A binder to this site on the DUF3627 domain-containing protein from Spiroplasma had to meet two kinds of chemistry at once. A helix displayed aliphatic and aromatic side chains, while the surrounding surface carried many lysines and arginines and a few acids. The problem was to cover the nonpolar patch while leaving the charges around it either paired or in water.

Target sequence: METKENKWTTVNIMARRKLKRETEKASLFSIPKHRGLSVWISKKCIHGSRNGKMFAVSIKKNDEYMIWIYDADSNRHLKSEIWQGQYLINLYQAEFKKIVAWLDKQQATKNLGGE

Starting minibinder, 84 residues: MEDVEPENMTPEEREKLKEELKKDLADYKKAYKDALKADKKELDYLKKNDPEAYKRVIAPLLLSQADLLMQIKEIKENLKKLSQ

Here is the predicted structure of the unmutated complex.
Amino acid sequence: METKENKWTTVNIMARRKLKRETEKASLFSIPKHRGLSVWISKKCIHGSRNGKMFAVSIKKNDEYMIWIYDADSNRHLKSEIWQGQYLINLYQAEFKKIVAWLDKQQATKNLGGE
Amino acid sequence: MEDVEPENMTPEEREKLKEELKKDLADYKKAYKDALKADKKELDYLKKNDPEAYKRVIAPLLLSQADLLMQIKEIKENLKKLSQ
């Protein structure tokens, strides 16, 4: 029997100042490189943040997540889509890697530049 | 942020996006300045008074600052494209 584990993966989501929607049970996070798109994540899957700036969020790869699509001008909810958790995991991991690589490059440049 | 392709946009669409990006730029610049001030105060305090907390918070704070700066850079690049 094949068992396909629906594993949790914890990703780091950078809070953006424009993200301010939540309900009692869920928070809305922007999606990297997808202007006007955000994802609802259950608060039970949000494990903490430092100063409200970076969130550790758990996502199951085979679960479905609600995506809200906004009109960028009016900030109105236009429609919803369902995305697979694995796709979200890939997007957030790639964005975090870019930020880390950029920061490492800045620190390495300081070290190599001397003085 | 999604790459901007001005040649595929009407003049009205380009001006609308330009205005949105200018607002975003101002917001991100303020957020970056505020974060630098607040985070420096917090880090200086923790380094002296709670080194274990300092170790836990420094990387998230630096990463958040880096994210803001990268957003500012990308917005400026896109505004430059829209001005060509």
């Amino acid at each position: 029997m094949e068992t396909k584990e629906n594993k949790w993966t914890t990703v780091n989501i950078m809070a953006r100042r424009k993200l301010k929607r939540e309900t009692e049970k869920a928070s809305l996070f922007s999606i990297p490189k997808h202007r006007g798109l955000s994802v609802w994540i259950s608060k039970k899957c949000i494990h903490g943040s430092r100063n409200g700036k970076m969130f550790a969020v758990s996502i199951k790869k085979n679960d479905e997540y609600m995506i809200w699509i906004y009109d960028a001008d009016s900030n109105r909810h236009l429609k919803s889509e369902i995305w697979q958790g694995q796709y979200l995991i890939n997007l957030y991991q790639a964005e975090f890697k870019k930020i880390v690589a950029w920061l490492d490059k800045q620190q390495a440049t300081k070290n190599l530049g001397g003085e | 942020m999604e790459d901007v392709e001005p040649e595929n946009m009407t003049p009205e669409e380009r001006e609308k996006l330009k205005e949105e990006l200018k607002k975003d730029l101002a917001d991100y610049k303020k957020a970056y300045k505020d974060a630098l001030k607040a985070d420096k105060k917090e880090l200086d305090y923790l380094k002296k008074n709670d080194p274990e907390a300092y170790k836990r918070v420094i990387a998230p704070l630096l990463l958040s600052q880096a994210d803001l700066l990268m957003q500012i850079k990308e917005i400026k690049e896109n505004l430059k494209k829209l001005s060509q």

In the starting model, binder helix 2 lay against the nonpolar patch, and helix 1 supplied several salt bridges. All structures and binding outcomes here were calculated, and none was measured. A script chose the changes, and each variant was built on and compared with the working design, the best one up to that point.

## Variant 1: D27I

The change D27I, in helix 1, left computed binding about the same. The aspartate had only grazed target K18, whereas isoleucine packed against it, and binder E2 gained contacts with target K33 and H34. The added packing brought no net advantage, and the starting sequence remained the working design.

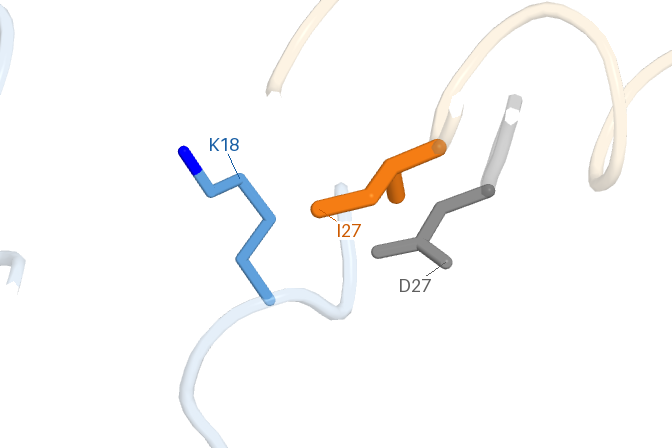
D27I is shown beside target K18, with the old side chain in gray, the new one in orange and the target residue in blue. In every panel, a dashed line is a polar contact in that particular model; the text counts only contacts that most of the models share.

## Variant 2: E42W

With E42W, also in helix 1, the variant came out behind in the prediction. The glutamate had lain at the fringe of target R50 and N51, and with tryptophan the binder could not be placed confidently. A bulky ring probably suited this polar edge less well than a flexible acid.

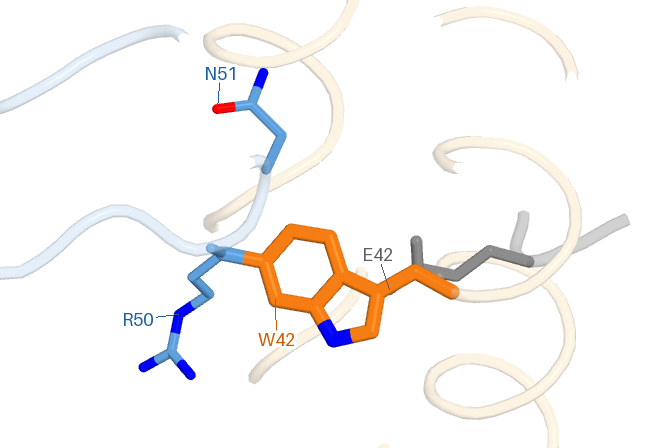
E42W is shown with target R50 and N51.

## Variant 3: A66M

The calculation disfavored A66M, in helix 2. Alanine had rested against target W102, and methionine left the binding arrangement uncertain. The helices may have approached too closely here to admit a long side chain.

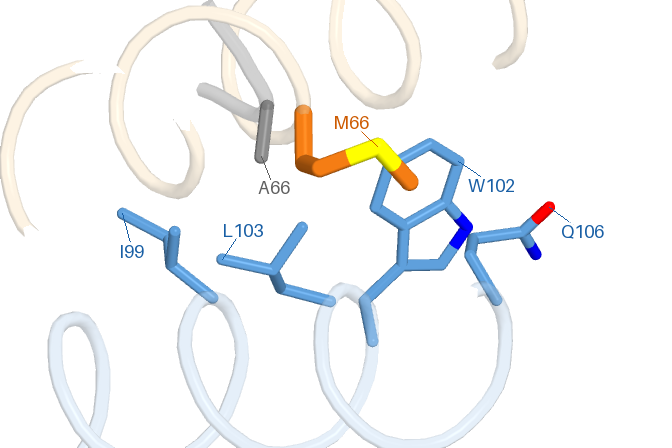
A66M is overlaid on the earlier pose, near target I99, W102, L103 and Q106.

## Variant 4: M1D/M70I

Computed binding went down with M1D/M70I. In the binder's opening loop, M1 had made a backbone hydrogen bond to target K33, while M70 in helix 2 had packed among target K98, I99 and W102. No reliable complex emerged for the variant. Branched isoleucine may have fitted less well than flexible methionine, but the effects of the two changes could not be separated.

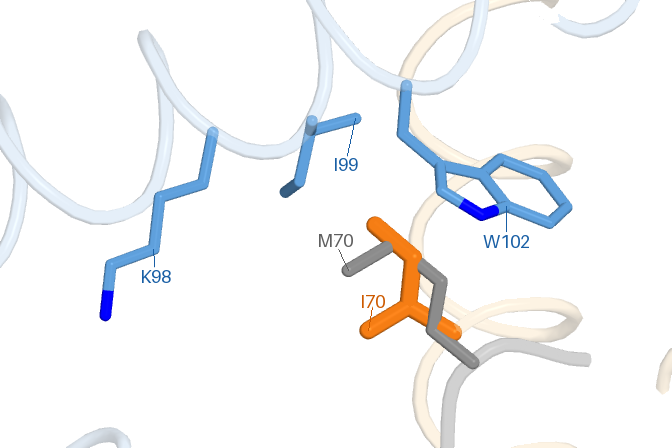
M70I is shown among target K98, I99 and W102.

## Variant 5: L69E

L69E, in helix 2, came out far ahead in the prediction and entered the working design. Both leucine and glutamate packed against target W102. Elsewhere, binder Q71 gained a hydrogen bond to target E95 and binder E20 gained packing with target R35, while binder A66 lost contact with target W102. Glutamate plausibly suited the border of the nonpolar patch because its methylene groups could touch the ring while its carboxylate faced water or polar neighbors.

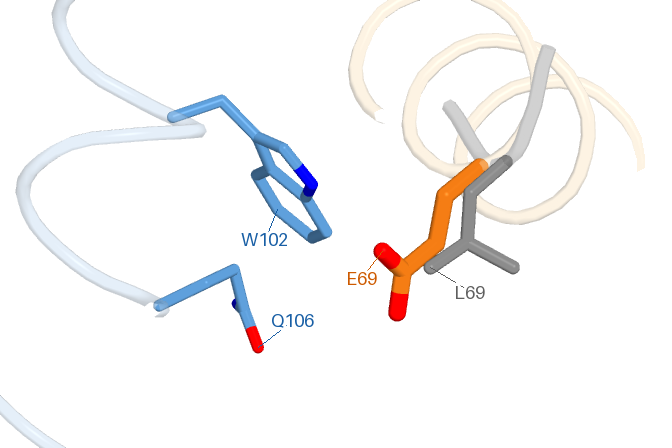
L69E is shown beside target W102 and Q106.

## Variant 6: D67F

D67F, in helix 2, lowered computed binding. Aspartate had contacted target M14, R16 and I99 and formed a salt bridge with that arginine, despite lying near the like charge of target E95. Phenylalanine packed against target M14, K53, M54 and I99, and the binder shifted. A bridge formed from binder D27 to target K53, but the one from binder D24 to target R35 broke. The original charge pair at position 67 probably helped hold the binder in register.

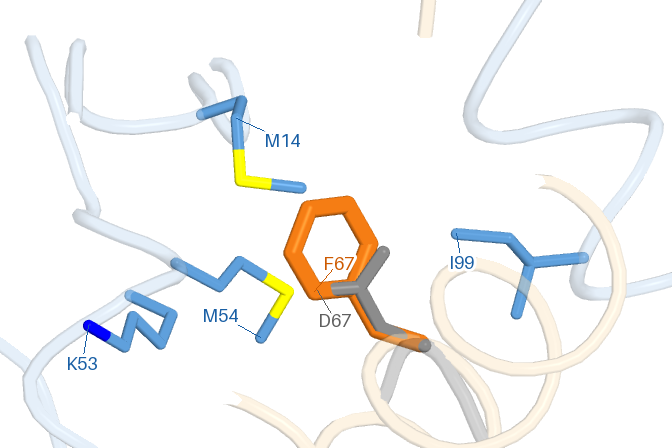
D67F is shown with target M14, K53, M54 and I99, with the old binder overlaid on the new pose.

## Variant 7: E69F

The calculation strongly disfavored E69F. Phenylalanine kept the contact with target W102, and binder A66 regained its own, so lost packing did not explain the result. With both leucine and phenylalanine far behind glutamate, position 69 appeared to need polarity or negative charge.

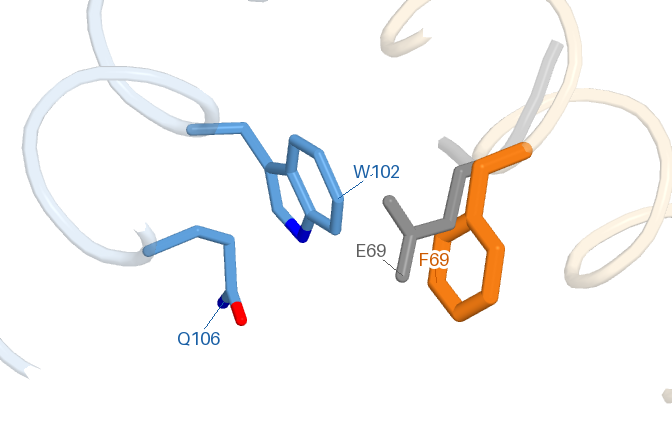
E69F is shown next to target W102 and Q106.

## Variant 8: L62F

The helix 2 change L62F came out behind in the prediction. The ring packed against target L103, as leucine had, while binder E20 lost its packing with target R35. A larger, flatter side chain seemed to offer no better fit to this aliphatic partner.

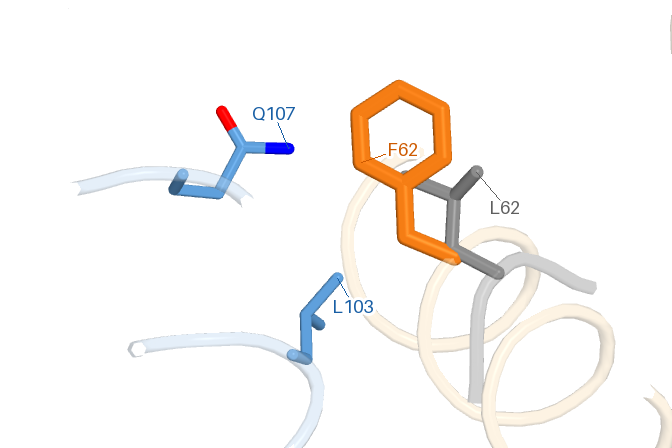
L62F is shown with target L103 and Q107.

## Variant 9: L62G

Computed binding also fell with L62G. Glycine scarcely reached target L103, and the packing between binder E20 and target R35 again disappeared. Removing the side chain gave up a nonpolar contact and may have loosened the helix. Leucine, favored over both a larger and a smaller residue, stayed.

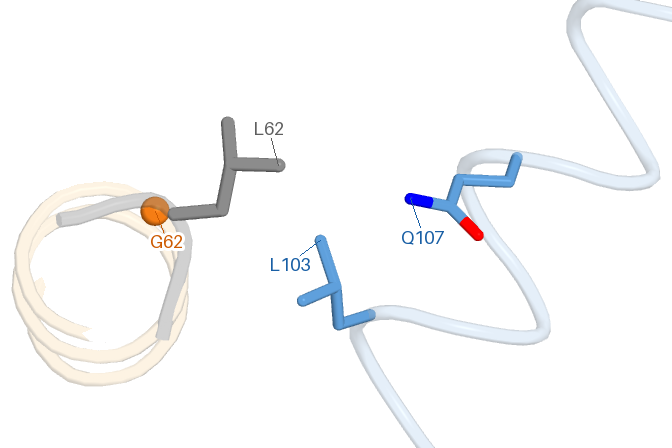
L62G is shown near target L103 and Q107.

## Variant 10: K73A

K73A, in helix 2, raised computed binding and joined L69E in the working design. Alanine preserved the contact that lysine had made with target W102, although binder E20 lost its packing with target R35. The contacts alone did not explain the gain. A methyl group may have sufficed against the ring, sparing the cost of confining a long, charged chain.

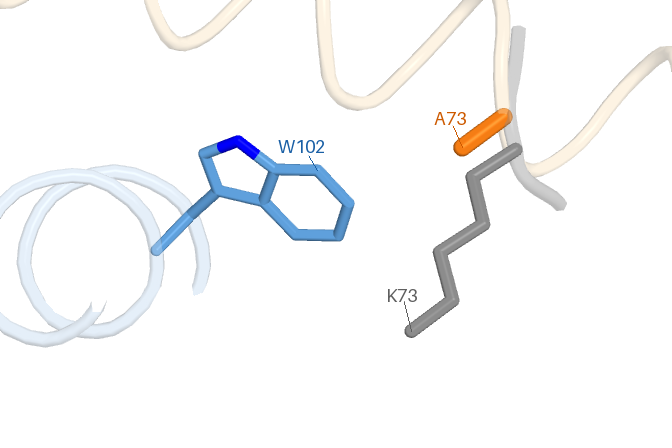
K73A is shown beside target W102.

## Variant 11: L68W/M70W

The helix 2 pair L68W/M70W fell far behind in the prediction. Binder L68 had only brushed target R16, whereas binder M70 had nestled against target K98, I99 and W102. With two tryptophans, no dependable placement was found. Crowding was a plausible cause, though neither change could be blamed alone.

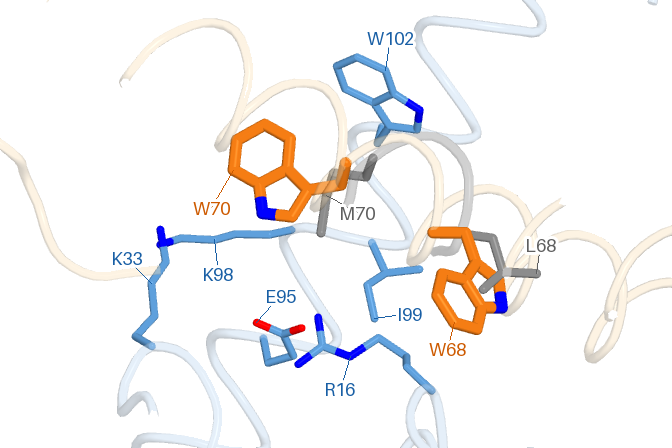
L68W/M70W is shown with target R16, K33, E95, K98, I99 and W102.

## Variant 12: L62K/D67T

L62K/D67T was disfavored by the calculation. Lysine still packed against target L103. Threonine gave up the salt bridge to target R16, hydrogen-bonded to target N51 and touched target M54 and I99. The binder shifted, pairing its E20 with target K18 but separating its Y28 from target R16 and breaking the bridge from its D24 to target R35. Both variants lacking D67 had thus moved, which suggested an anchoring role, although L62K may have contributed here.

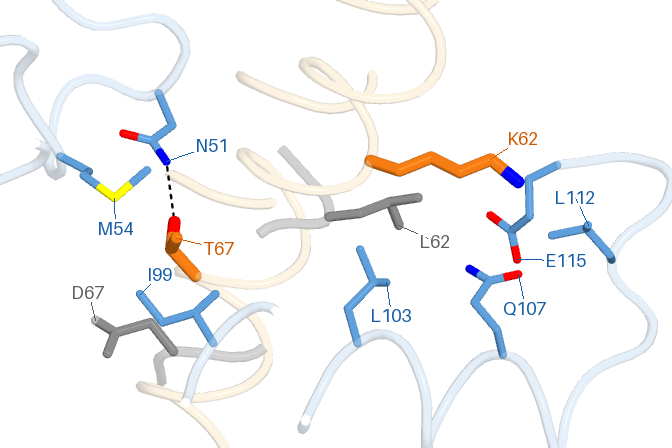
L62K/D67T is shown with target residues including N51, M54, I99 and L103.

## Variant 13: D3Y

D3Y, in the opening loop, came out about level in the prediction and was not kept. A salt bridge to target K33 gave way to tyrosine packing against target H34 and W83, and binder V57 gained contact with target R50. The loop apparently traded one interaction for another of similar worth.

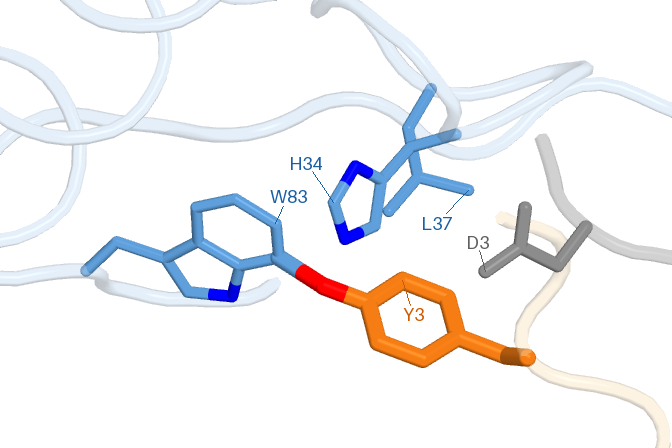
D3Y is shown with target H34, L37 and W83, with the old binder superimposed on the new pose.

## Variant 14: M70E

Computed binding dropped steeply with M70E. Methionine had covered target I99 and W102 and contacted target K98, but glutamate yielded no trustworthy complex. This single change isolated the importance of position 70. Burying a carboxylate against nonpolar groups probably cost more than the nearby lysine could repay.

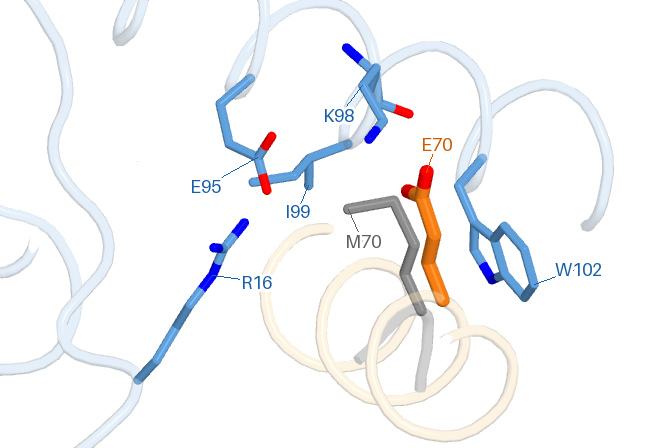
M70E is overlaid on the earlier pose, among target R16, E95, K98, I99 and W102.

## Variant 15: A59R/L61V

The calculation strongly favored A59R/L61V, and both helix 2 changes passed into the working design. Alanine had lacked a consistent partner, whereas arginine formed a salt bridge with target D104. At binder position 61, packing moved from target N51 to K53. Binder V57, P60 and L63 also gained contacts with target N51, K53 and M54, respectively. The new charge pair and a closer seating of the helix may both have helped, but neither change was tested alone.

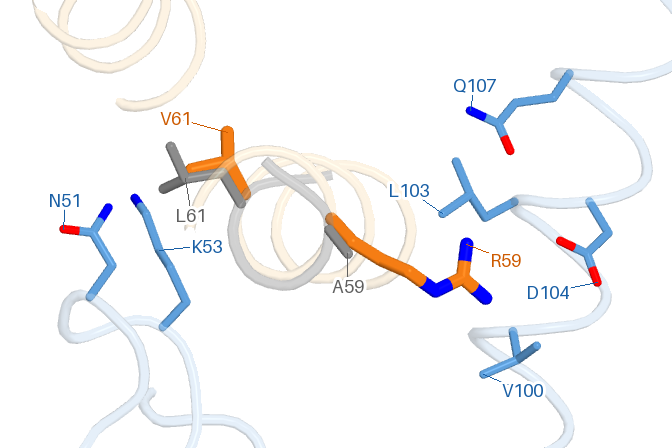
A59R/L61V is shown with target N51, K53, V100, L103, D104 and Q107.

## Variant 16: P60R

With P60R, in helix 2, computed binding went down. Proline had packed against target R50 and K53, while arginine contacted target M54 instead. Binder E42 lost a hydrogen bond to target N51, and binder E2 lost packing with target H34 and R35. A compact, neutral ring probably sat more easily beside two basic residues than another positive charge did.

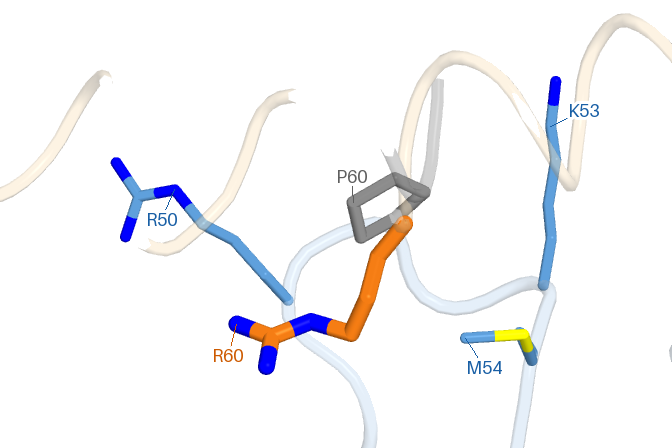
P60R is shown among target R50, K53 and M54.

## Variant 17: D24Y

D24Y, in helix 1, made little difference to computed binding and was not retained. Tyrosine replaced the salt bridge to target R35 with packing against the same residue, and binder E2 lost contact with target H34. Aromatic rings can associate favorably with arginine, which may have offset the lost charge pair.

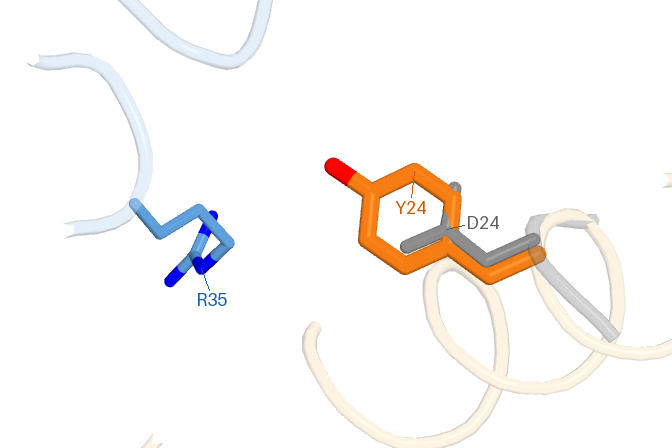
D24Y is shown beside target R35.

## The final design and the site's preferences

The best design overall carried A59R/L61V/L69E/K73A. It came out far ahead of the start in the prediction, with a confidently modelled interface.

Final sequence: MEDVEPENMTPEEREKLKEELKKDLADYKKAYKDALKADKKELDYLKKNDPEAYKRVIRPVLLSQADLEMQIAEIKENLKKLSQ

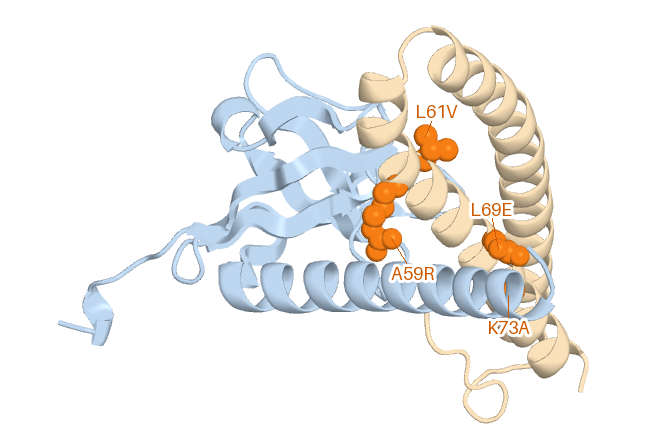
The whole final complex is shown with the target in pale blue, the binder in pale orange and the side chains that differ from the start as orange spheres.

The predictions favored a nonpolar core on binder helix 2. L63, which was never varied, contacted target M54, F96, I99, V100 and L103. Leucine was preferred at binder position 62, against target L103, and methionine at 70, against target K98, I99 and W102. Small side chains suited the flanking binder positions, with proline at 60 and alanine at 66 and 73.

Around this core, the calculation favored matched polar groups. In the final model, binder E69 packed against target W102 and hydrogen-bonded to both it and target Q106. Binder D67 paired with target R16, and binder R59, favored together with V61, paired with target D104. Acids in helix 1 and the opening loop met target K33, R35 and K53, although binder positions 3 and 24 accepted tyrosine about equally well.

The changes to avoid, by these predictions, were an acid at binder position 70, a large hydrophobic residue at 69, loss of the aspartate at 67, glycine at 62, arginine at 60, and added bulk at 42, 62 or 66. Neighbors 69 and 70 gave the clearest lesson: both touched target W102, yet glutamate was strongly favored at one and strongly disfavored at the other.